The target is a PH domain-containing protein from Nitratifractor, possibly a single domain of it.

Target sequence: MIRRLKDKTLSRGLALALNSRIEKYGRILDLQLDSRNKRLELELLLNGETDPLQVQIENYEVREEAGHWYLLAKELKSSREWIDTLAREYLSQRPLEIPERYARMLKMVI

Starting minibinder sequence: NNFSPELRRRARKLIEALENGDPDDIEGEVSEWIRERGGEEKEKKFNEIIEIVKEAYRVGDFSPEELLEEVVEEFQ

Here is the predicted structure of the unmutated complex.
Amino acid sequence: MIRRLKDKTLSRGLALALNSRIEKYGRILDLQLDSRNKRLELELLLNGETDPLQVQIENYEVREEAGHWYLLAKELKSSREWIDTLAREYLSQRPLEIPERYARMLKMVI
Amino acid sequence: NNFSPELRRRARKLIEALENGDPDDIEGEVSEWIRERGGEEKEKKFNEIIEIVKEAYRVGDFSPEELLEEVVEEFQ
Repeated sequence: MIRRLKDKTLSRGLALALNSRIEKYGRILDLQLDSRNKRLELELLLNGETDPLQVQIENYEVREEAGHWYLLAKELKSSREWIDTLAREYLSQRPLEIPERYARMLKMVI
Repeated sequence: NNFSPELRRRARKLIEALENGDPDDIEGEVSEWIRERGGEEKEKKFNEIIEIVKEAYRVGDFSPEELLEEVVEEFQ
């Protein structure tokens, strides 16, 4: 039960935090966290597009570096294959920074 | 389980304190009460649960009653 509350809370909080970081490129319409399986599913509407992009991130990790916290997408797949290559390359150089409170919640044993 | 009736009362008081923006004193009281009844392991579990509950309240998708039931359920 509490894991569901955690995952719903994180899903909402991460969507809000990440939306502010990616507004140049698009908007997250939906984000679903599965912390047991370390999986994220998102629905992303890219600027100028009318059809949402479906994105799946598997085996995510949380890393701290000099007081900043990052979400690492080990495996990323989307509904448009050409975006997969661009996204992986972009994120390898610029990992997604997340607020410390969400990094802590992602690392909880619960 | 000796937690349920007293836990519900204390959890409700804590959630009301969250709504009023001053949860720290009540959080400490509940944490200490749990430690006295269930030991350090249960207190550690409470501390993780309350972190989740605080953020759930902040993002605003959950009613106070939903949060209360989640806290109580974890200690039954």

All structures and outcomes described here are computed, and none has been tested in the laboratory.

The first mutant carries D25E and is predicted to perform about as well as the starting design, which remains the template, the best design so far. Binder position 25 lies in helix 2, where neither aspartate nor the longer glutamate keeps up any contact with the target.

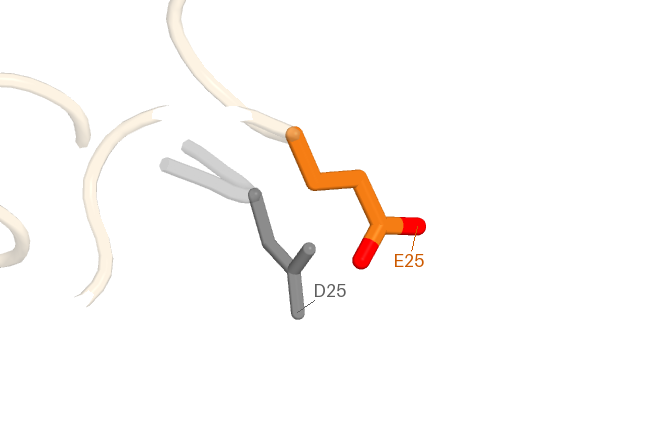
The binder's D25E change, with the old side chain in gray and the new in orange; target residues, blue in these close-ups, are too distant to appear here. Here and below, any dashes link polar atoms that lie close in one sampled model; the text goes by what most predictions agree on, which may be fewer bonds.

Combining I49V and R58H in helix 3 with E70L in helix 4 produces a large predicted loss. The binder settles in a different position, with residue 49 touching the target's L5 instead of I2 and residue 70 exchanging the target's M1 for K8. Histidine at 58 gives up the arginine's hydrogen bond to target Y102, while binder E55 moves its salt bridge from target R101 to R104. The loss cannot be assigned to any one change, and the template is kept.

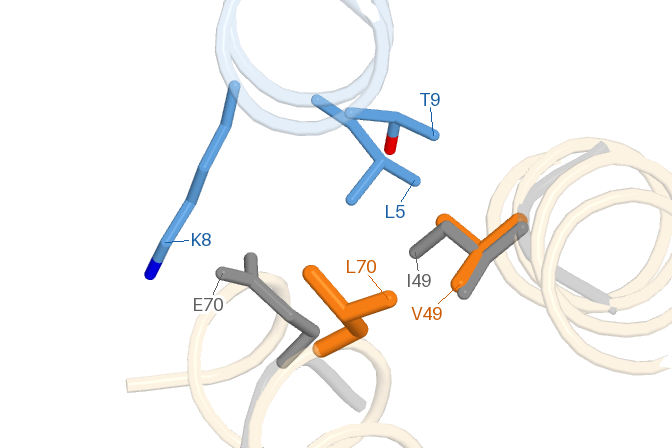
E70L and I49V beside target L5, K8 and T9, with the old binder superimposed on the new pose.

With N2S, the prediction is essentially unchanged and the template stands. This residue, at the start of the binder's helix 1, does not engage the target as either asparagine or serine.

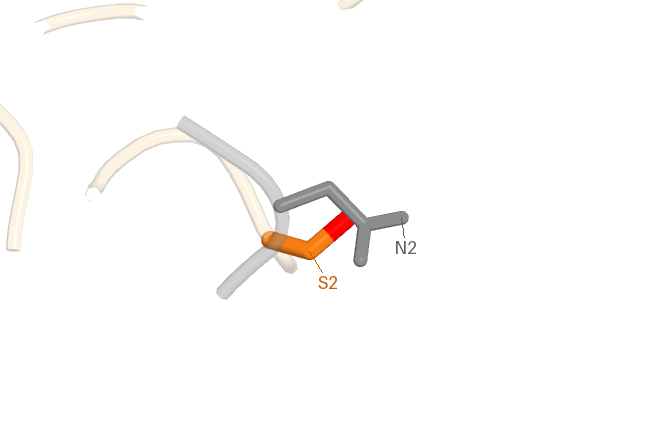
The N2S change, with no target residue near enough to be shown.

The mutant bearing E51D, E55M and L67V suffers a large predicted loss. Methionine at 55, in helix 3, still lies against the target's T9, Y102 and M105, but it cannot reproduce the glutamate's salt bridge to R101, and the hydrogen bond to Y102 also disappears. The shortened side chains at 51 and, in helix 4, at 67 only graze target M108 and L5, respectively. Lost polar bonds and looser packing may both contribute.

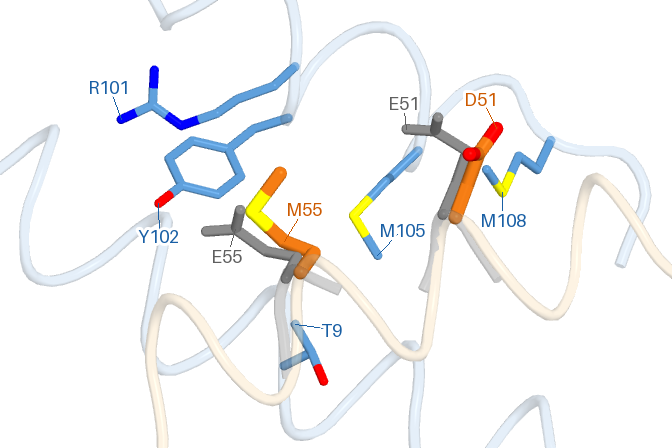
E55M and E51D with target T9, R101, Y102, M105 and M108.

L67E alone gives a predicted loss. The binder's leucine rests against target L5, whereas the glutamate scarcely reaches it, and binder E70 also leaves L5, forming a salt bridge with target R4. A charged group is probably a poor cover for this nonpolar patch, and the new ion pair does not appear to compensate.

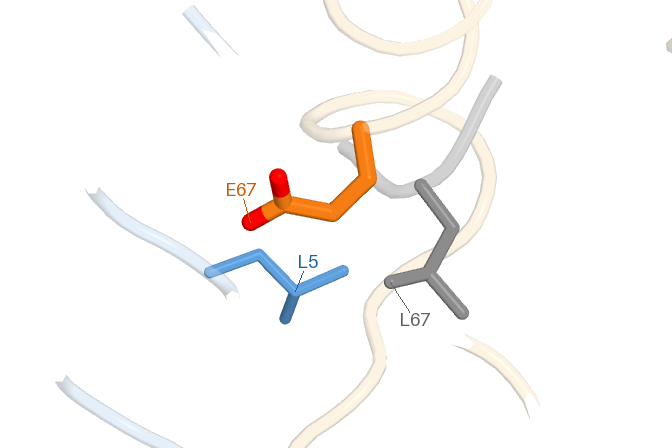
L67E next to target L5, with the old binder overlaid on the new pose.

A large predicted loss follows I49L. Both isoleucine and leucine at this helix 3 position touch the target's I2, so the contacts do not explain the result. The two are isomers, and one possibility is that leucine, which branches farther from the backbone, puts its bulk where it is harder to accommodate.

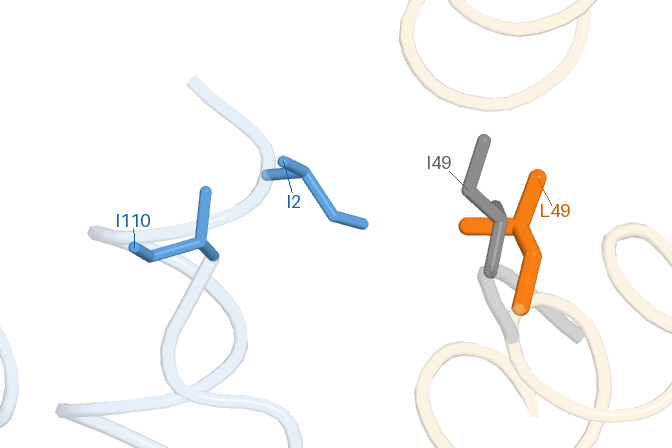
I49L with target I2 and I110.

E48A makes no appreciable difference to the prediction, and the template is retained. The glutamate in helix 3 lies against M108 and I110 at the target's C-terminus, which alanine only brushes. That packing therefore seems to contribute little.

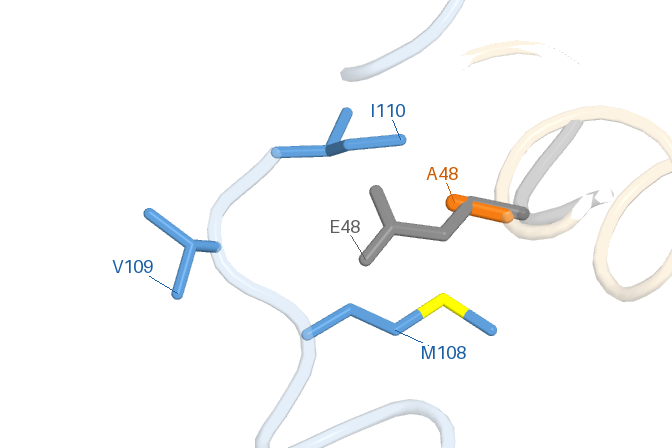
E48A alongside target M108, V109 and I110.

Introducing I49D, A56P and E74D together leads to a large predicted loss. The binder is displaced, and its I52 parts from the target's I2 and L5. Aspartate at 49 gains a salt bridge to target K6 and a hydrogen bond to the M1 backbone, but proline at 56 loses L5, and aspartate at 74, in helix 4, loses the hydrogen bond to the I2 backbone. A proline within helix 3 and a charge beside nonpolar residues are both plausible causes, which this mutant cannot separate.

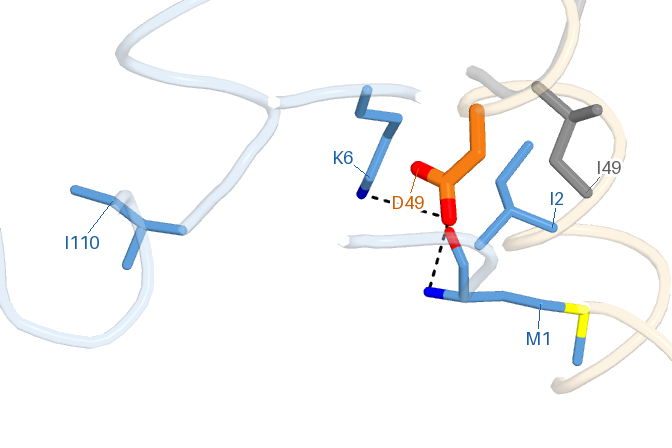
I49D among target M1, I2, K6 and I110.

V71I yields a predicted gain and becomes the template. Neither side chain at this helix 4 position has a lasting contact with the target, although binder I52 now also reaches target I110. The effect is presumably indirect: the extra carbon may adjust packing within the binder and thus how it presents its helices.

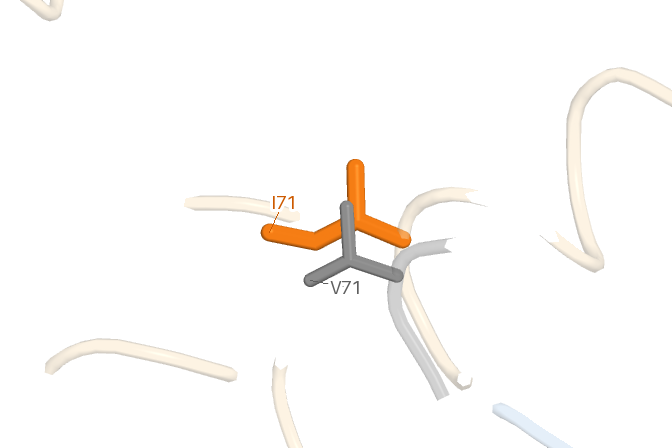
The V71I change, with no target residue close enough to draw.

On this template, E48Q is neutral in the prediction and is not adopted. The glutamate here lies against target M108 and I110 and hydrogen bonds to the backbone of V109 and I110, while glutamine keeps only the M108 contact. As with alanine, loosening the hold on the target's tail appears to cost little.

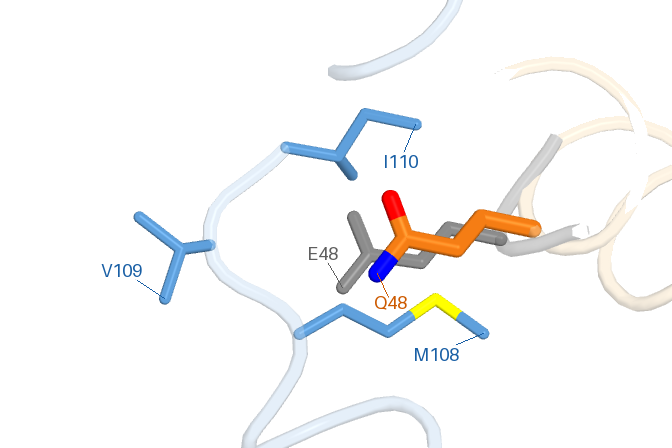
E48Q near target M108, V109 and I110.

For A56Y, the predicted loss is large. The alanine in helix 3 sits against L5 and T9 of the target's N-terminal helix, and with tyrosine the binder can no longer be placed on the target with confidence. The helices probably approach too closely here to admit an aromatic ring.

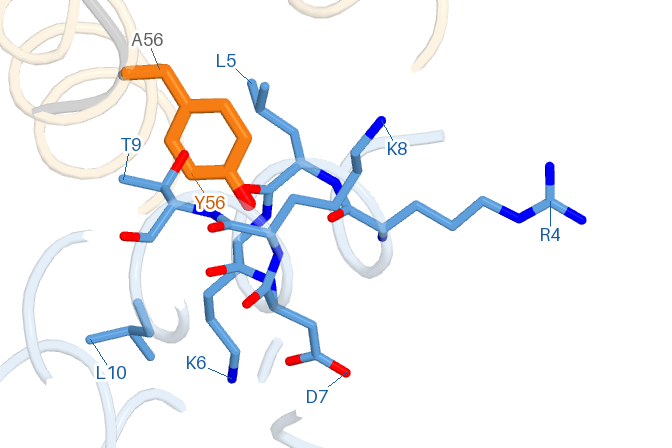
The A56Y mutant superimposed on the template's pose, with target R4, L5, K6, D7, K8, T9 and L10.

E70W brings a large predicted loss. In the template, this glutamate hydrogen bonds to the backbone of target M1 and I2 and touches both residues as well as L5. Tryptophan retains contact with I2 and L5 but forms neither bond, and binder I52 loses target I2 and I110. A carboxylate is well suited to the exposed backbone amides at the start of a helix, whereas the bulky ring may disturb the neighbouring packing.

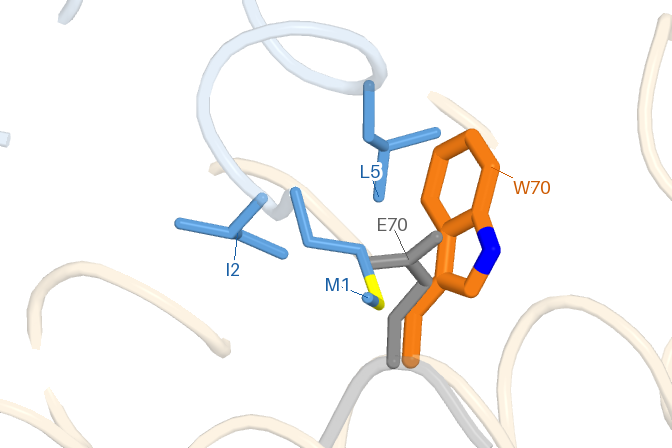
E70W with target M1, I2 and L5.

The combination of V59L, F62D and E73K results in a predicted loss. Leucine at 59, in helix 3, keeps the valine's contact and backbone hydrogen bond with target R12 and adds T9. In the following loop, aspartate at 62 abandons the phenylalanine's contacts with target L5 and K8. In helix 4, lysine at 73 loses the glutamate's hydrogen bond to the target's M1 backbone, and binder E70 loses its own bond there. A positive charge may suit the target's N-terminus poorly, but its effect is not isolated.

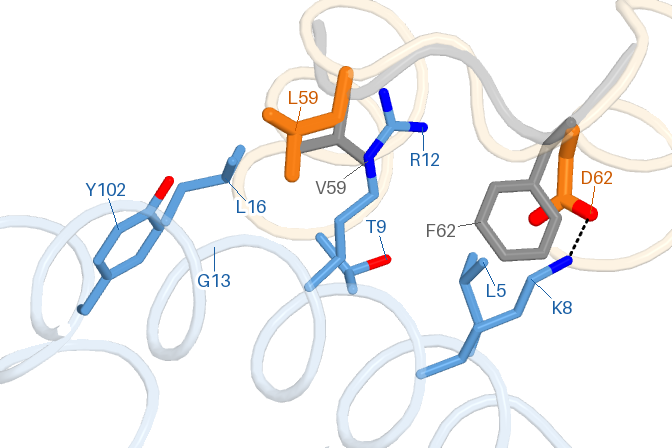
V59L and F62D with target L5, K8, T9, R12, G13, L16 and Y102.

E55D incurs a large predicted loss. The charge is conserved, yet the aspartate touches only target M105, forfeiting the salt bridge to R101, the hydrogen bond to Y102 and the packing against T9 and Y102. Binder E48 and E51 also lose contact with target M108. Read alongside the mutant containing E55M, this suggests that the position needs both the reach and the carboxylate of glutamate.

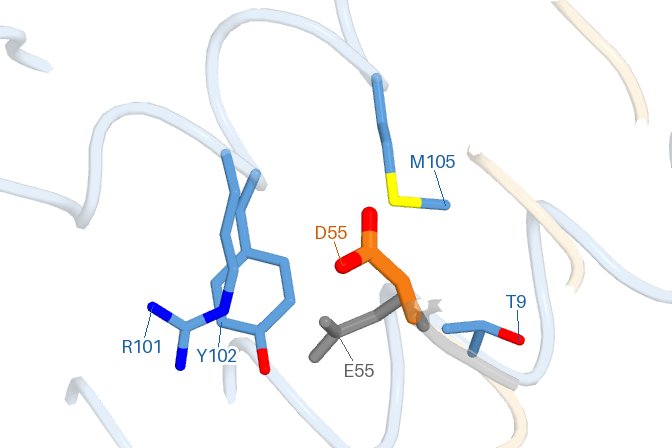
E55D facing target T9, R101, Y102 and M105.

The prediction for I52Y is a large loss. This isoleucine in helix 3 nestles among the target's I2, L5, K6, M105, M108 and I110, bridging its N- and C-terminal segments. With tyrosine, no reliable binding arrangement emerges, most likely because the larger, rigid side chain and its hydroxyl do not fit this mainly nonpolar hollow.

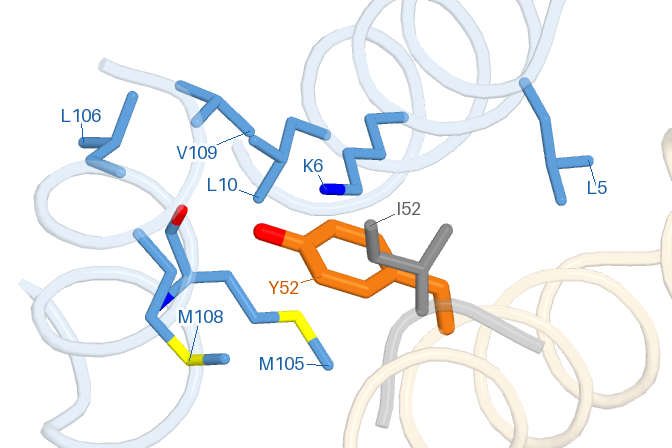
I52Y with target L5, K6, L10, M105, L106, M108 and V109.

Together, V53L, R58Q and E70D give a predicted loss. Position 53, in helix 3, only skims target L5 as either residue. Glutamine at 58 removes a positive charge near target R101, but also the hydrogen bond to Y102. Aspartate at 70 keeps the bond to the target's M1 backbone while losing the bond to I2 and the contact with L5, and binder I52 and E74 also loosen their hold on I2. Weaker anchoring at the target's N-terminus is one possible explanation, though the changes cannot be judged individually.

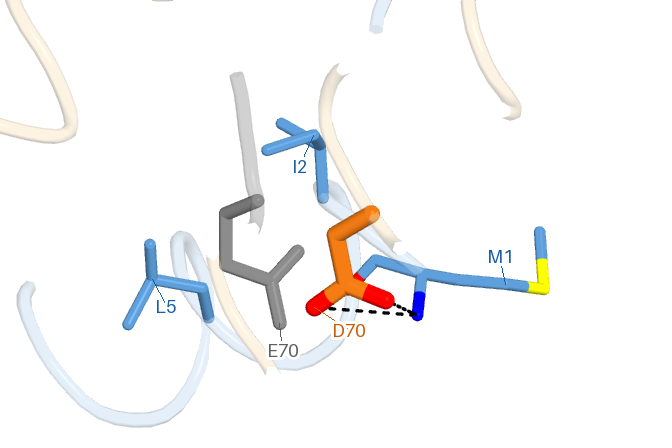
E70D beside target M1, I2 and L5.

I49V, now made alone, provides a predicted gain and is carried into the template. Valine touches target I2 just as isoleucine does, so the contacts reveal no cause. Given the result with leucine, the site may favor a compact side chain branched near the backbone. The earlier loss with I49V, R58H and E70L may thus have arisen from the accompanying changes, although the template also differed.

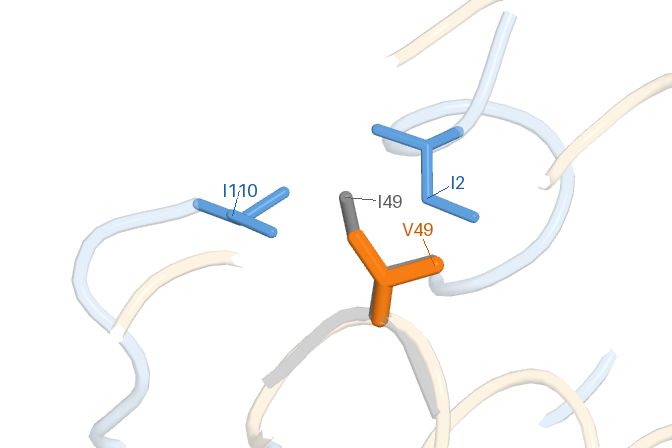
I49V with target I2 and I110.

R37E, V59L and F62D jointly deliver a predicted gain, and all are retained. Position 37, in helix 2, stays clear of the target before and after. Leucine at 59 adds target T9 and a backbone hydrogen bond with R12 to the valine's R12 contact, while aspartate at 62 trades packing against target L5 and K8 for a salt bridge to K8. Binder E70 loses its bond to the target's I2 backbone. The earlier mutant with V59L and F62D had E73K instead of R37E and lacked I49V, so the reversal cannot be traced to a single change.

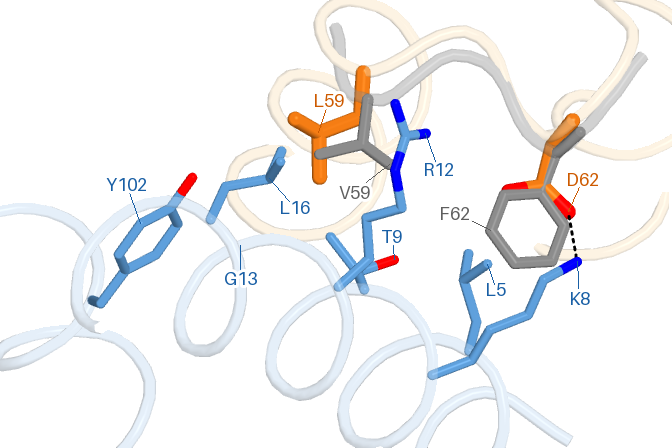
V59L and F62D, from the mutant that includes R37E, with target L5, K8, T9, R12, G13, L16 and Y102.

This mutant is the best design overall. It carries R37E, I49V, V59L, F62D and V71I, shows a large predicted gain over the starting design, and has a confidently modelled interface.

Final sequence: NNFSPELRRRARKLIEALENGDPDDIEGEVSEWIREEGGEEKEKKFNEVIEIVKEAYRLGDDSPEELLEEIVEEFQ

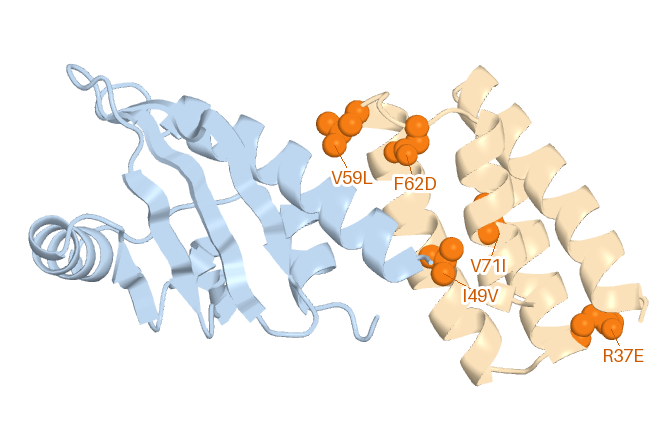
The final complex, with the target in pale blue, the binder in pale orange and the side chains that differ from the start as orange spheres.

Against this target, the predictions favor a binder whose helix 3 presents closely fitting aliphatic side chains: isoleucine at 52 between the target's terminal segments, alanine at 56 against its L5 and T9, and valine at 49 beside its I2. From helix 4, leucine at 67 helps cover target L5, and isoleucine at 71 is favored despite making no direct contact.

Around this core, the predictions favor acidic residues. Binder E55 reaches target R101 and Y102, and E70 meets the target's N-terminal backbone. The best design also pairs binder E51, D61 and D62 with target R104, R12 and K8, respectively, and sets L59 against target T9 and R12, although these contributions are not tested singly. Binder positions 2, 25 and 48 tolerate the changes tried. The changes the predictions argue against are bulky aromatic side chains at 52, 56 and 70, leucine at 49, a negative charge at 67 and a shorter acid at 55.